Target, an RHS repeat-associated core domain-containing protein from Burkholderiales: TNPIRFPGQYRDEETGLHYNRNRYYDPQTGRFVSKDPIGLSGGINVYQYAPNPTLWIDPLGLSGTDVYRAMKTGSDGLPIAEPTARGLGARPGVDIPVDSNGMVHPDTGGISVAPESARNLPTHRRPENLGGTGKDCACLLNTADLPKSLRYVRDSAKHGTIQPSASMSLSDYQAALGSTRDKWIKQ
Starting binder, a nanobody (VHH): QVQLQESGGGLVQAGGSLRLSCAASGTISNIRSRGWYRQAPGKEREFVATINKDGNTYYADSVKGRFTISRDNAKNTVYLQMNSLKPEDTAVYYCAVFLYDFDYDPYWGQGTQVTVSS

In silico complex, binder last:
């Protein structure tokens, strides 16, 4: 089968091989299921071409990138929303510049995440079972689950940011980040 | 380790121009954005301008149309061209470098004084 480009299907060649790696499209809900949705099978979760590419088209462009952030978690197992390096939040003026009107802007910064694998976390954030020295668990989010006010931007093989999609107040940006709290999966 | 050195500050009359430079020493391979901030006596440090990896720029409202941020990647240098200067632009101007990496604080320069006389 010849992999032919389709609108909305072949849209990010740097990350395309990782789309749908551990995700499956659920036609009943119209959503992708994140993180080992077929954990009962336990098999190789490598994305594979269908014999007929048109049958495997992602017509809504809903596949995203798995990203990882080492964060403190509360007793409920979810990341703690706070504007710190270890929290679900941005350090003002450090992670993202804040202008004199209290606004943050796209493409100026954001909170750091590691794409594709928790192994891409830096050593001091990577958990010990993955060869790092980090004390926090890696938390997983698929970027398709981000609200419209946030976007993921990859800037290297091992780093990306979750940023505001448009100019907004710092407080709105922090609230948008906090709204993702229940979408992170502790690894 | 990155060290930042600003230059180009000084005394200028209102309506005049200055060009600030900020040269980075050391190996820098993970810069996300570079920016300029300023701090007047008794006030908090405030954002002036930023330029990201892709060359997109953002400015404080108070300087739009008068200030231009630019860069020379070969020299590891960022510039701030300041035209139509006003006495309220008087401040210490700081260069900042933001990195693509987890947990790193921005690097800050030591600052350069800009004084605009009326």
């Amino acid at each position: 089968t010849n992999p032919i480009r389709f609108p909305g299907q072949y849209r990010d060649e740097e990350t395309g091989l990782h789309y749908n790696r551990n995700r499956y499209y659920d036609p009943q809900t119209g959503r992708f299921v994140s993180k080992d949705p077929i954990g009962l099978s336990g098999g190789i979760n490598v994305y594979q071409y269908a014999p007929n590419p048109t049958l495997w088209i992602d017509p809504l462009g809903l596949s995203g990138t798995d990203v990882y952030r080492a964060m403190k978690t509360g007793s409920d197992g979810l990341p703690i929303a706070e504007p710190t390096a270890r929290g679900l939040g941005a350090r003002p003026g450090v992670d993202i510049p804040v202008d004199s009107n209290g606004m943050v802007h796209p493409d100026t910064g954001g909170i750091s995440v590691a794409p594709e694998s928790a192994r891409n976390l830096p050593t001091h954030r990577r958990p010990e079972n993955l060869g790092g020295t980090g004390k926090d668990c890696a938390c997983l989010l698929n970027t398709a689950d981000l609200p419209k006010s946030l976007r993921y931007v990859r800037d290297s093989a091992k780093h990306g940011t979750i940023q505001p999609s448009a100019s907004m107040s710092l407080s709105d940006y922090q609230a948008a980040l906090g709204s993702t709290r229940d979408k992170w999966i502790k690894q | 380790q990155v060290q930042l050195q600003e230059s180009g500050g000084g005394l200028v009359q209102a309506g005049g121009s200055l060009r600030l430079s900020c040269a980075a020493s050391g190996t820098i391979s993970n810069i996300r954005s570079r920016g300029w901030y300023r701090q007047a006596p008794g006030k908090e440090r405030e954002f002036v301008a930023t330029i990201n990896k892709d060359g997109n720029t953002y400015y404080a409202d108070s300087v739009k149309g008068r200030f231009t941020i630019s860069r020379d990647n070969a020299k590891n240098t960022v510039y701030l061209q300041m035209n139509s200067l006003k006495p309220e632009d008087t401040a210490v101007y700081y260069c900042a470098v933001f990195l693509y990496d987890f947990d790193y604080d921005p690097y800050w320069g030591q600052g350069t004084q800009v004084t605009v006389s009326s």

Residues are numbered sequentially along each chain as shown. The effects described here were computed from modeled interfaces, as were the structures themselves; nothing was measured in the laboratory.

The site on the target was built mostly from loops and strands. One long loop, R91 to N101, ran beside a second, H105 to G109. Next to them lay a largely nonpolar patch formed by V113, A114, L121 and P122, with S112 and H159 at its edge. A short helical stretch added H124 and R125. The site was therefore mixed: greasy in places, positively charged at R91 and R125, and negatively charged at D95, D99, D107 and D155.

The starting binder met this surface mainly with CDR3. F98 lay against G93, V94 and P97, while F102 filled the nonpolar patch. Y100 rested on D155 and H159. D103 formed a salt bridge with the target's R125, and D105 formed one with R91. From CDR1, the side chain of R32 hydrogen-bonded to the backbone of V94 and D95. From CDR2, N52 bonded to the backbone of D107, and Y58 covered H105 and T108. Two framework residues helped at the edge, F47 against D99 and D61 through a hydrogen bond to N101.

Each mutant below was compared with the template, meaning the best-ranked design at that point.

## Mutant 1: Y100->F

Y100->F, in the middle of CDR3, was predicted to bind about as tightly as the template, which was kept unchanged. Y100 had rested on the target's D155 and H159. F100 kept H159 but exchanged D155 for T161, and the whole binder shifted slightly in its placement. The mutation removed only a hydroxyl and kept the aromatic ring, which may be why little changed overall.

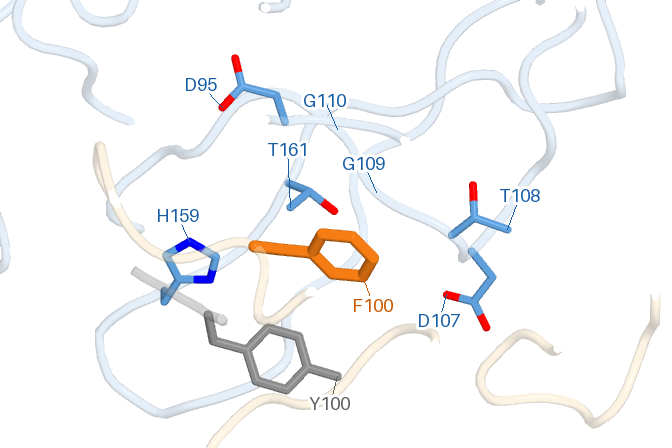
Close-up of Y100->F, with the old side chain gray, the new one orange and the target's residues blue, including D155, H159 and T161. In every panel, a dashed line is a polar contact in that particular model; the text goes by what most predictions agree on, which may be fewer bonds.

## Mutant 2: N56->H

N56->H, in CDR2, ranked lower than the template, so N56 stayed. In the template this asparagine made only a glancing contact with the target's D107. The model did not settle on a reliable placement for the histidine mutant, so its new contacts cannot be read. Such a slight original contact does not explain the drop.

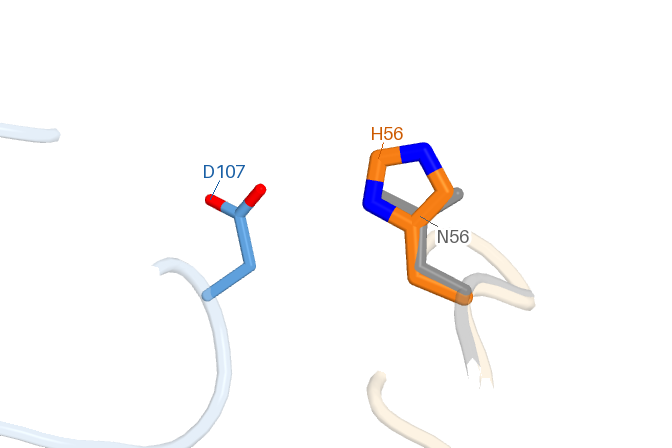
Close-up of N56->H, laid onto the earlier design's pose, beside the target's D107.

## Mutant 3: D101->N

D101->N, in CDR3, was predicted to bind more weakly than the template and was not carried forward. D101 had met the target through its own backbone, which hydrogen-bonded to S112. Asparagine is close to aspartate in size but lacks its negative charge. Since the recorded bond did not involve the side chain, and the mutant's placement was uncertain, the contacts leave this result unexplained.

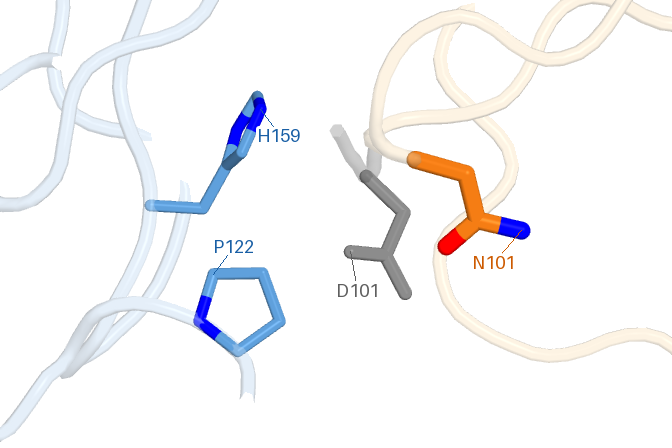
Close-up of D101->N, laid onto the earlier design's pose, with the target's P122 and H159.

## Mutant 4: R32->P, K53->R, D101->T

Together, R32->P in CDR1, K53->R in CDR2 and D101->T in CDR3 were expected to enhance affinity, and all three entered the template. R32 gave up its hydrogen bonds to the backbone of V94 and D95, and P32 settled against T108 and G109 instead. R53 came lightly near the target's acidic D107 and D155, where K53 had made no steady contact. The backbone of T101 kept its bond to S112 and added one to H159.

Nearby, the side chain of S33 gained a hydrogen bond to the backbone of T108, and N52 gained one to the backbone of P106. These new bonds may have repaid the loss of R32, but the three mutations were not separated, so none can be credited alone.

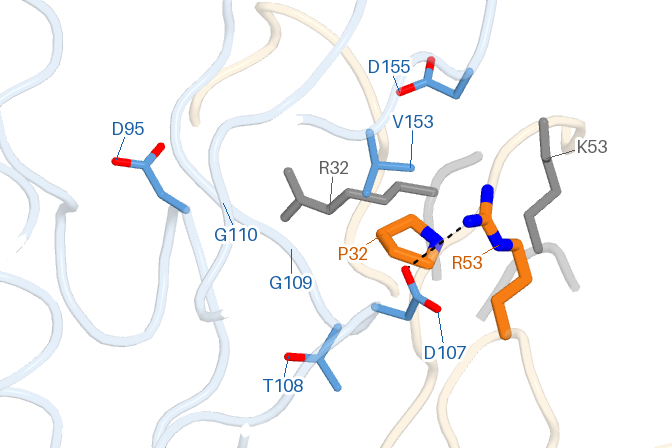
Close-up of R32->P and K53->R, with target residues including D95, D107, T108, G109 and D155.

## Mutant 5: T101->Y

T101->Y, in CDR3, was predicted to bind much more weakly than the template, and T101 was retained. The threonine's backbone had been hydrogen-bonded to S112 and H159 of the target. No dependable placement emerged for the tyrosine. Its far larger side chain may have been hard to fit where the backbone ran so close to the target.

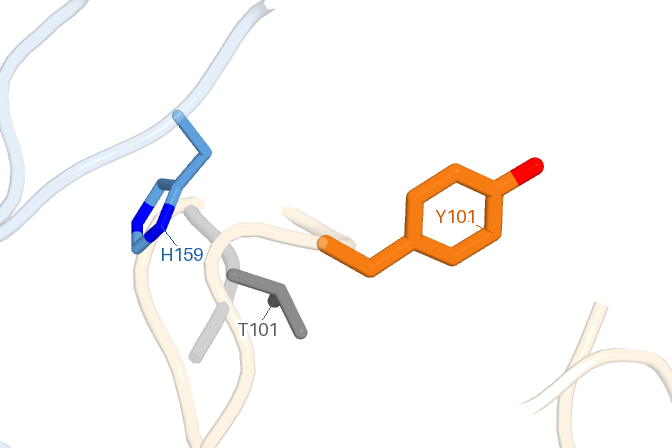
Close-up of T101->Y, with the target's H159.

## Mutant 6: F98->T

F98->T, near the start of CDR3, ranked far lower than the template and was dropped. F98 had covered G93, V94, I96 and P97, a mostly nonpolar stretch of the target's loop. The threonine mutant gave no reliable placement to compare. Threonine is much smaller and has no ring, so it probably could not cover the same surface.

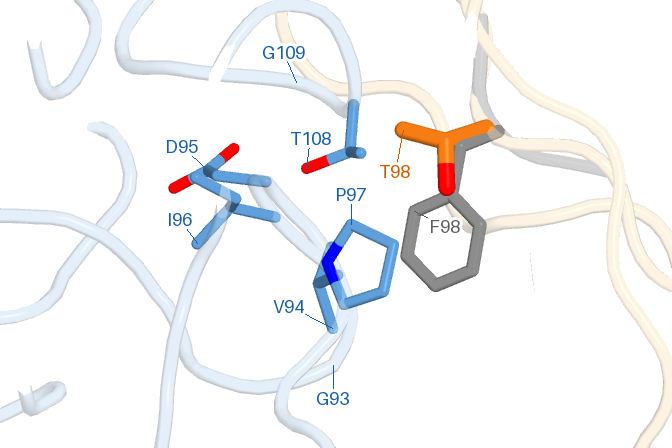
Close-up of F98->T, with target residues including G93, V94, I96 and P97.

## Mutant 7: F98->Y

F98->Y, at the same CDR3 position, was expected to be a weaker binder than the template, so F98 remained. Tyrosine keeps the aromatic ring and adds a hydroxyl, a much gentler change than threonine. The model again failed to fix the mutant's placement against G93, V94, I96 and P97, so the contacts do not show what the added hydroxyl did.

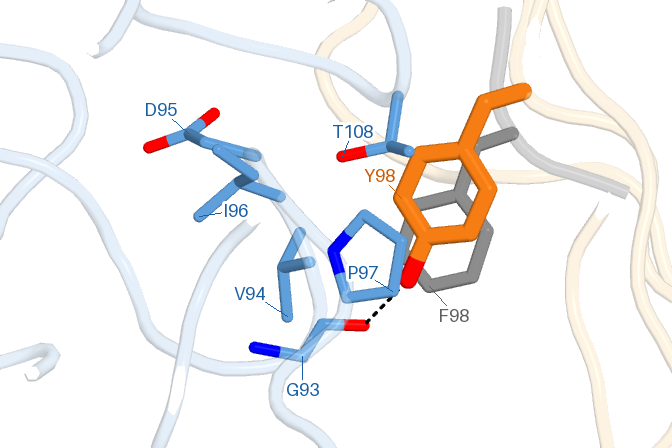
Close-up of F98->Y, with target residues including G93, V94, D95, I96 and P97.

## Mutant 8: F98->Y, Y104->S

F98->Y combined with Y104->S, both in CDR3, was predicted to bind far more tightly than the template, and both mutations were carried forward. Y98 still lay along G93, V94, I96 and P97, now also reached D95, and its side chain hydrogen-bonded to the backbone of G93. S104 touched R91 and V94 as lightly as Y104 had. The backbone bond from T101 to H159 was lost.

F98->Y alone had ranked lower, so its benefit appeared to depend on its partner. Perhaps the smaller serine gave the loop room to place Y98 well, though Y104->S was never tested alone.

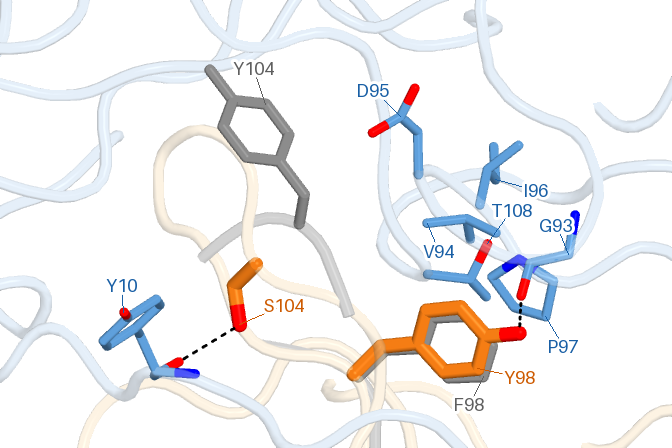
Close-up of F98->Y and Y104->S, with the old binder laid onto the new pose and target residues including G93, V94, D95, I96 and P97.

## Mutant 9: Y58->D

Y58->D, at the end of CDR2, was predicted to bind much worse than the template, which kept its tyrosine. Y58 had rested against the target's H105. The aspartate mutant had no trustworthy placement. Losing the broad aromatic ring, and with it the cover over H105, is a likely reason for the drop.

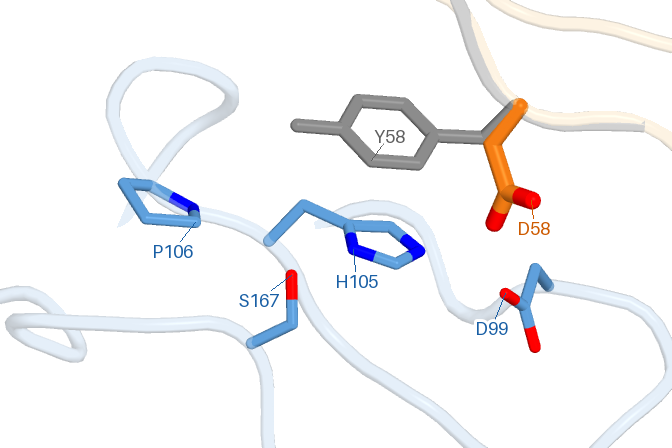
Close-up of Y58->D, laid onto the earlier design's pose, with the target's D99, H105, P106 and S167.

## Mutant 10: F102->N

F102->N, in CDR3, was expected to reduce affinity greatly, and F102 was kept. The phenylalanine had filled the patch formed by S112, V113, A114, L121, P122 and H159. No reliable placement was found for N102. Asparagine is smaller and polar, so it was probably a poor substitute in such nonpolar surroundings.

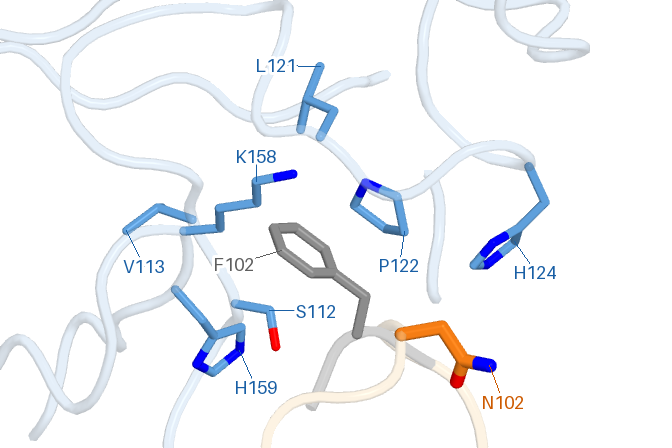
Close-up of F102->N, with target residues including S112, V113, L121, P122 and H159.

## Mutant 11: D54->S, Y98->N

D54->S in CDR2 together with Y98->N in CDR3 ranked far lower than the template, and neither was adopted. At position 54 the contacts improved: D54 had sat near the like-charged D107, whereas S54 hydrogen-bonded to it through both backbone and side chain. At position 98 they shrank, as N98 only grazed V94 and I96 and lost the bond to G93. The loss of the aromatic cover may have outweighed the gains, although this pair alone could not separate the two effects.

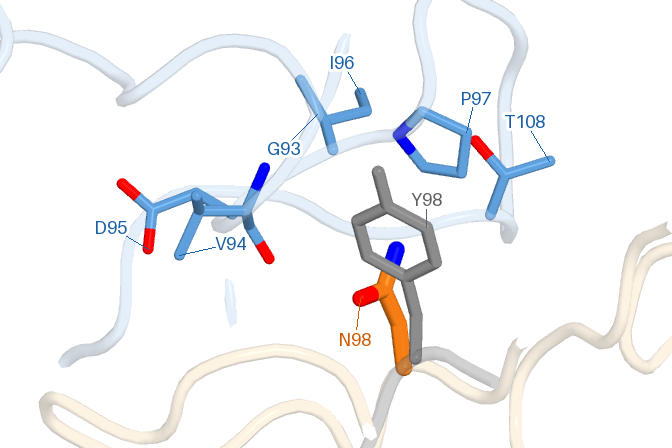
Close-up of Y98->N, with target residues including G93, V94, D95, I96 and P97.

## Mutant 12: Y98->L

Y98->L, a single change in CDR3, was predicted to bind far more weakly than the template, so Y98 stayed. Leucine is nonpolar but has neither a ring nor a hydroxyl. The model could not place the mutant reliably. The result suggests that greasiness alone was not enough beside G93, V94, D95, I96 and P97.

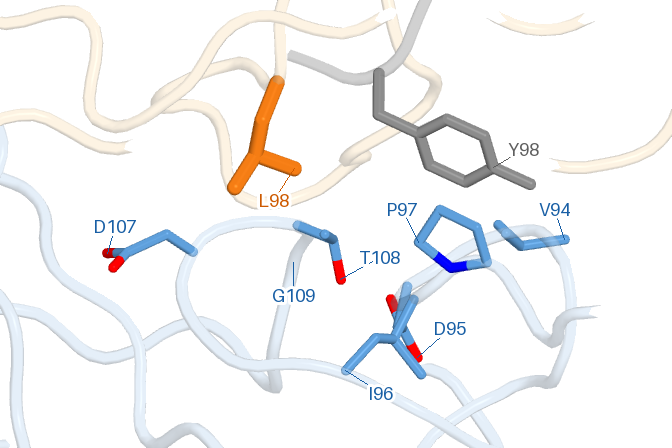
Close-up of Y98->L, with target residues including V94, D95, I96 and P97.

## Mutant 13: Y58->Q, Y98->V, D103->Y

Y58->Q in CDR2, with Y98->V and D103->Y in CDR3, was expected to be a much weaker binder than the template, and none of the three was kept. Together they replaced the ring over H105, the ring along the G93 to P97 loop, and the acid that paired with R125 and hydrogen-bonded to H124. The mutant had no dependable placement. Losing the negative charge opposite R125 probably hurt, but the share of each mutation is unknown.

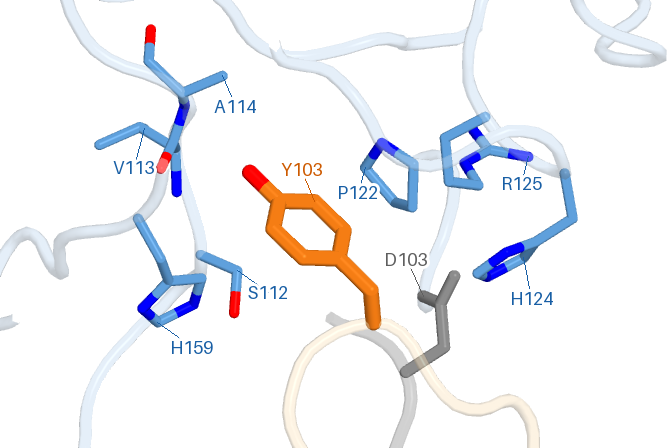
Close-up of D103->Y, with target residues including S112, H124, R125 and H159.

## Mutant 14: Y58->L, P106->R

Y58->L in CDR2 and P106->R late in CDR3 together ranked far below the template, and both were left out. L58 moved from H105 to P106 of the target. R106 replaced the contact with V94 by resting on P97 and hydrogen-bonding to the backbone of V94 and T108. The binder shifted, and S33 and N52 lost their bonds to the backbone of T108 and P106. That disruption may account for the drop, but the two mutations were not separated.

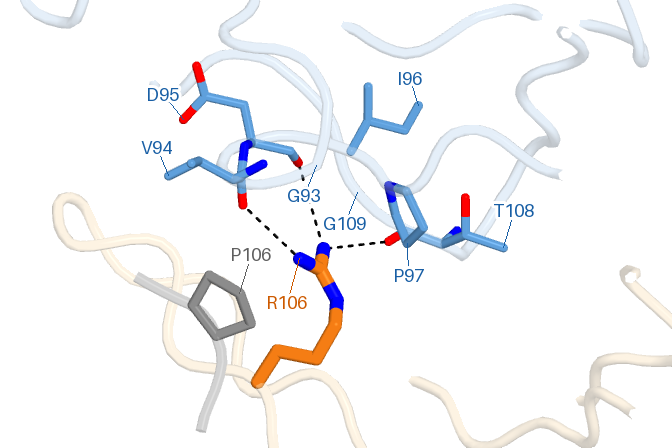
Close-up of P106->R, with target residues including V94, D95, P97 and T108.

## Mutant 15: N52->S

N52->S, in CDR2, was predicted to bind better than the template and was carried forward. N52 had hydrogen-bonded to the backbone of P106 and rested on D107. S52 kept only the contact with D107, but the neighboring backbones of R53 and D54 both gained hydrogen bonds to that residue. Y100 lost its bonds to the side chains of D107 and Q163. The smaller serine may have let CDR2 sit closer to D107.

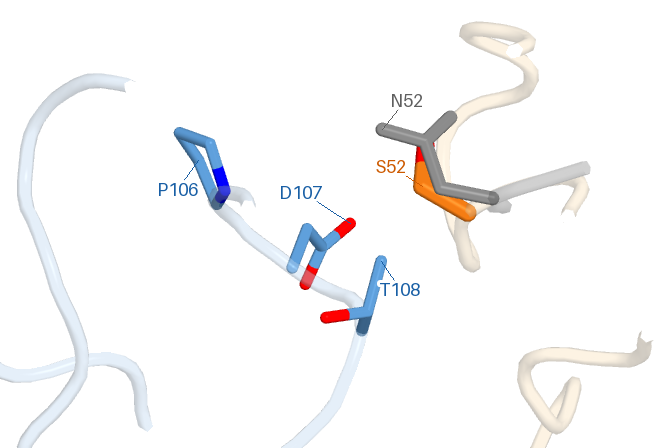
Close-up of N52->S, with the target's P106, D107 and T108.

## Mutant 16: Y100->F

Y100->F, now made in a template carrying S52, was expected to enhance affinity and was adopted. Y100 had hydrogen-bonded to the backbone of D107 and rested on G109, D155 and T161. F100 gave up that bond and the contact with D155, gained T108, and kept G109, T161 and its backbone bond to H159. The same mutation had made little difference in the starting design. Here, a ring without a hydroxyl may have suited its changed surroundings better.

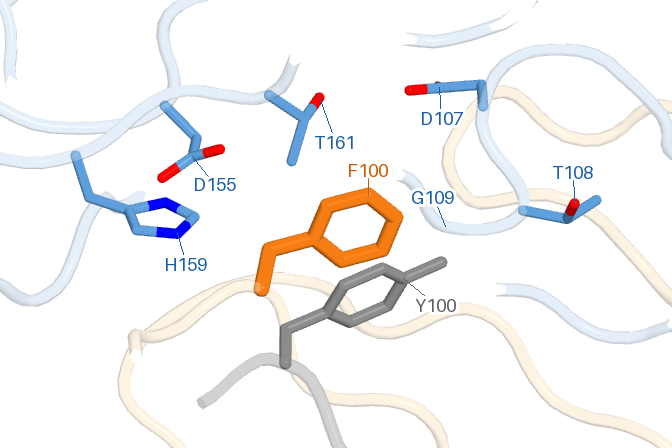
Close-up of Y100->F, with the target's D107, T108, G109, D155, H159 and T161.

## Mutant 17: S52->H, F100->Q

S52->H in CDR2 and F100->Q in CDR3 together were predicted to bind much more weakly than the template, and both were rejected. S52 had rested on D107, and F100 on T108, G109 and T161. No reliable placement was obtained for the mutant. Replacing a nonpolar ring with a polar, flexible chain probably cost contact at position 100, but the effect of the bulkier H52 was not isolated.

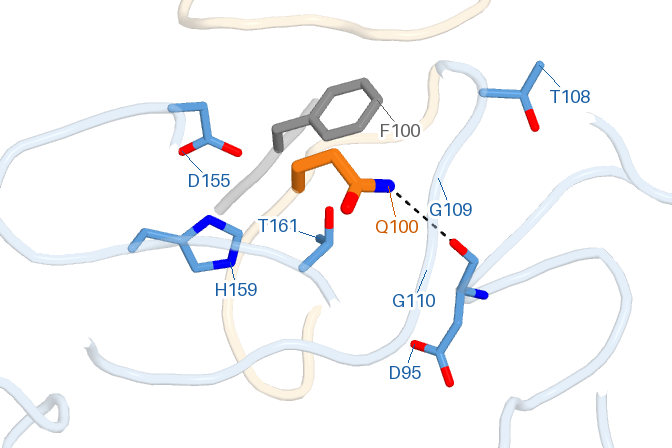
Close-up of F100->Q, with target residues including T108, G109, H159 and T161.

## The final design and its lessons

The best design was the template left after F100 was adopted: QVQLQESGGGLVQAGGSLRLSCAASGTISNIPSRGWYRQAPGKEREFVATISRDGNTYYADSVKGRFTISRDNAKNTVYLQMNSLKPEDTAVYYCAVYLFTFDSDPYWGQGTQVTVSS

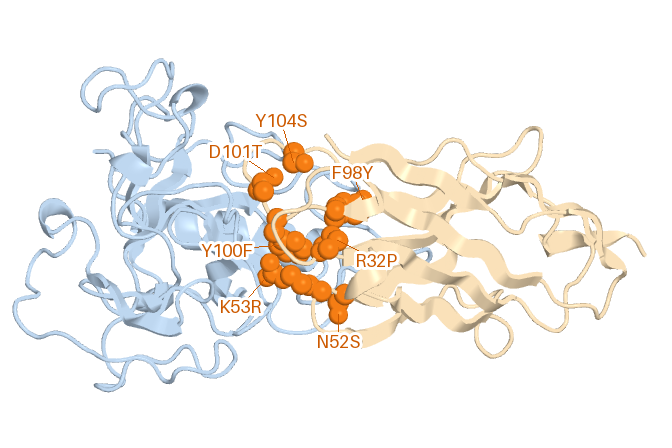
The whole final complex, with the target pale blue, the binder pale orange, and the side chains that differ from the start shown as orange spheres.

It carried R32->P, N52->S, K53->R, F98->Y, Y100->F, D101->T and Y104->S, and was predicted to bind far more tightly than the starting design.

The predictions favored aromatic side chains at the core of this interface. Binder position 98 needed a ring along the target's G93 to P97 loop. Tyrosine was best there once S104 was present, while threonine and leucine each ranked far lower. F102 suited the nonpolar patch around V113, L121 and P122, where asparagine fared badly. Y58 belonged over H105; aspartate failed there alone, and glutamine and leucine failed in combinations. At position 100, phenylalanine matched or beat tyrosine, depending on the template.

Near D107, the predictions favored a small residue at position 52 and close backbone contact from CDR2. In the final model, R53 also formed salt bridges with D107 and D155, although K53->R was never tested alone. Position 101 worked through its backbone and accepted threonine as part of a group, but not tyrosine.

Acids suited the positively charged spots: D103 faced R125 and D105 faced R91. This rests mainly on the modeled contacts, since D103 was changed only alongside other mutations and D105 never was. Above all, the predictions advised against trading the central rings for small, polar or merely greasy side chains, and against judging a mutation without regard to its neighbors, as F98->Y showed.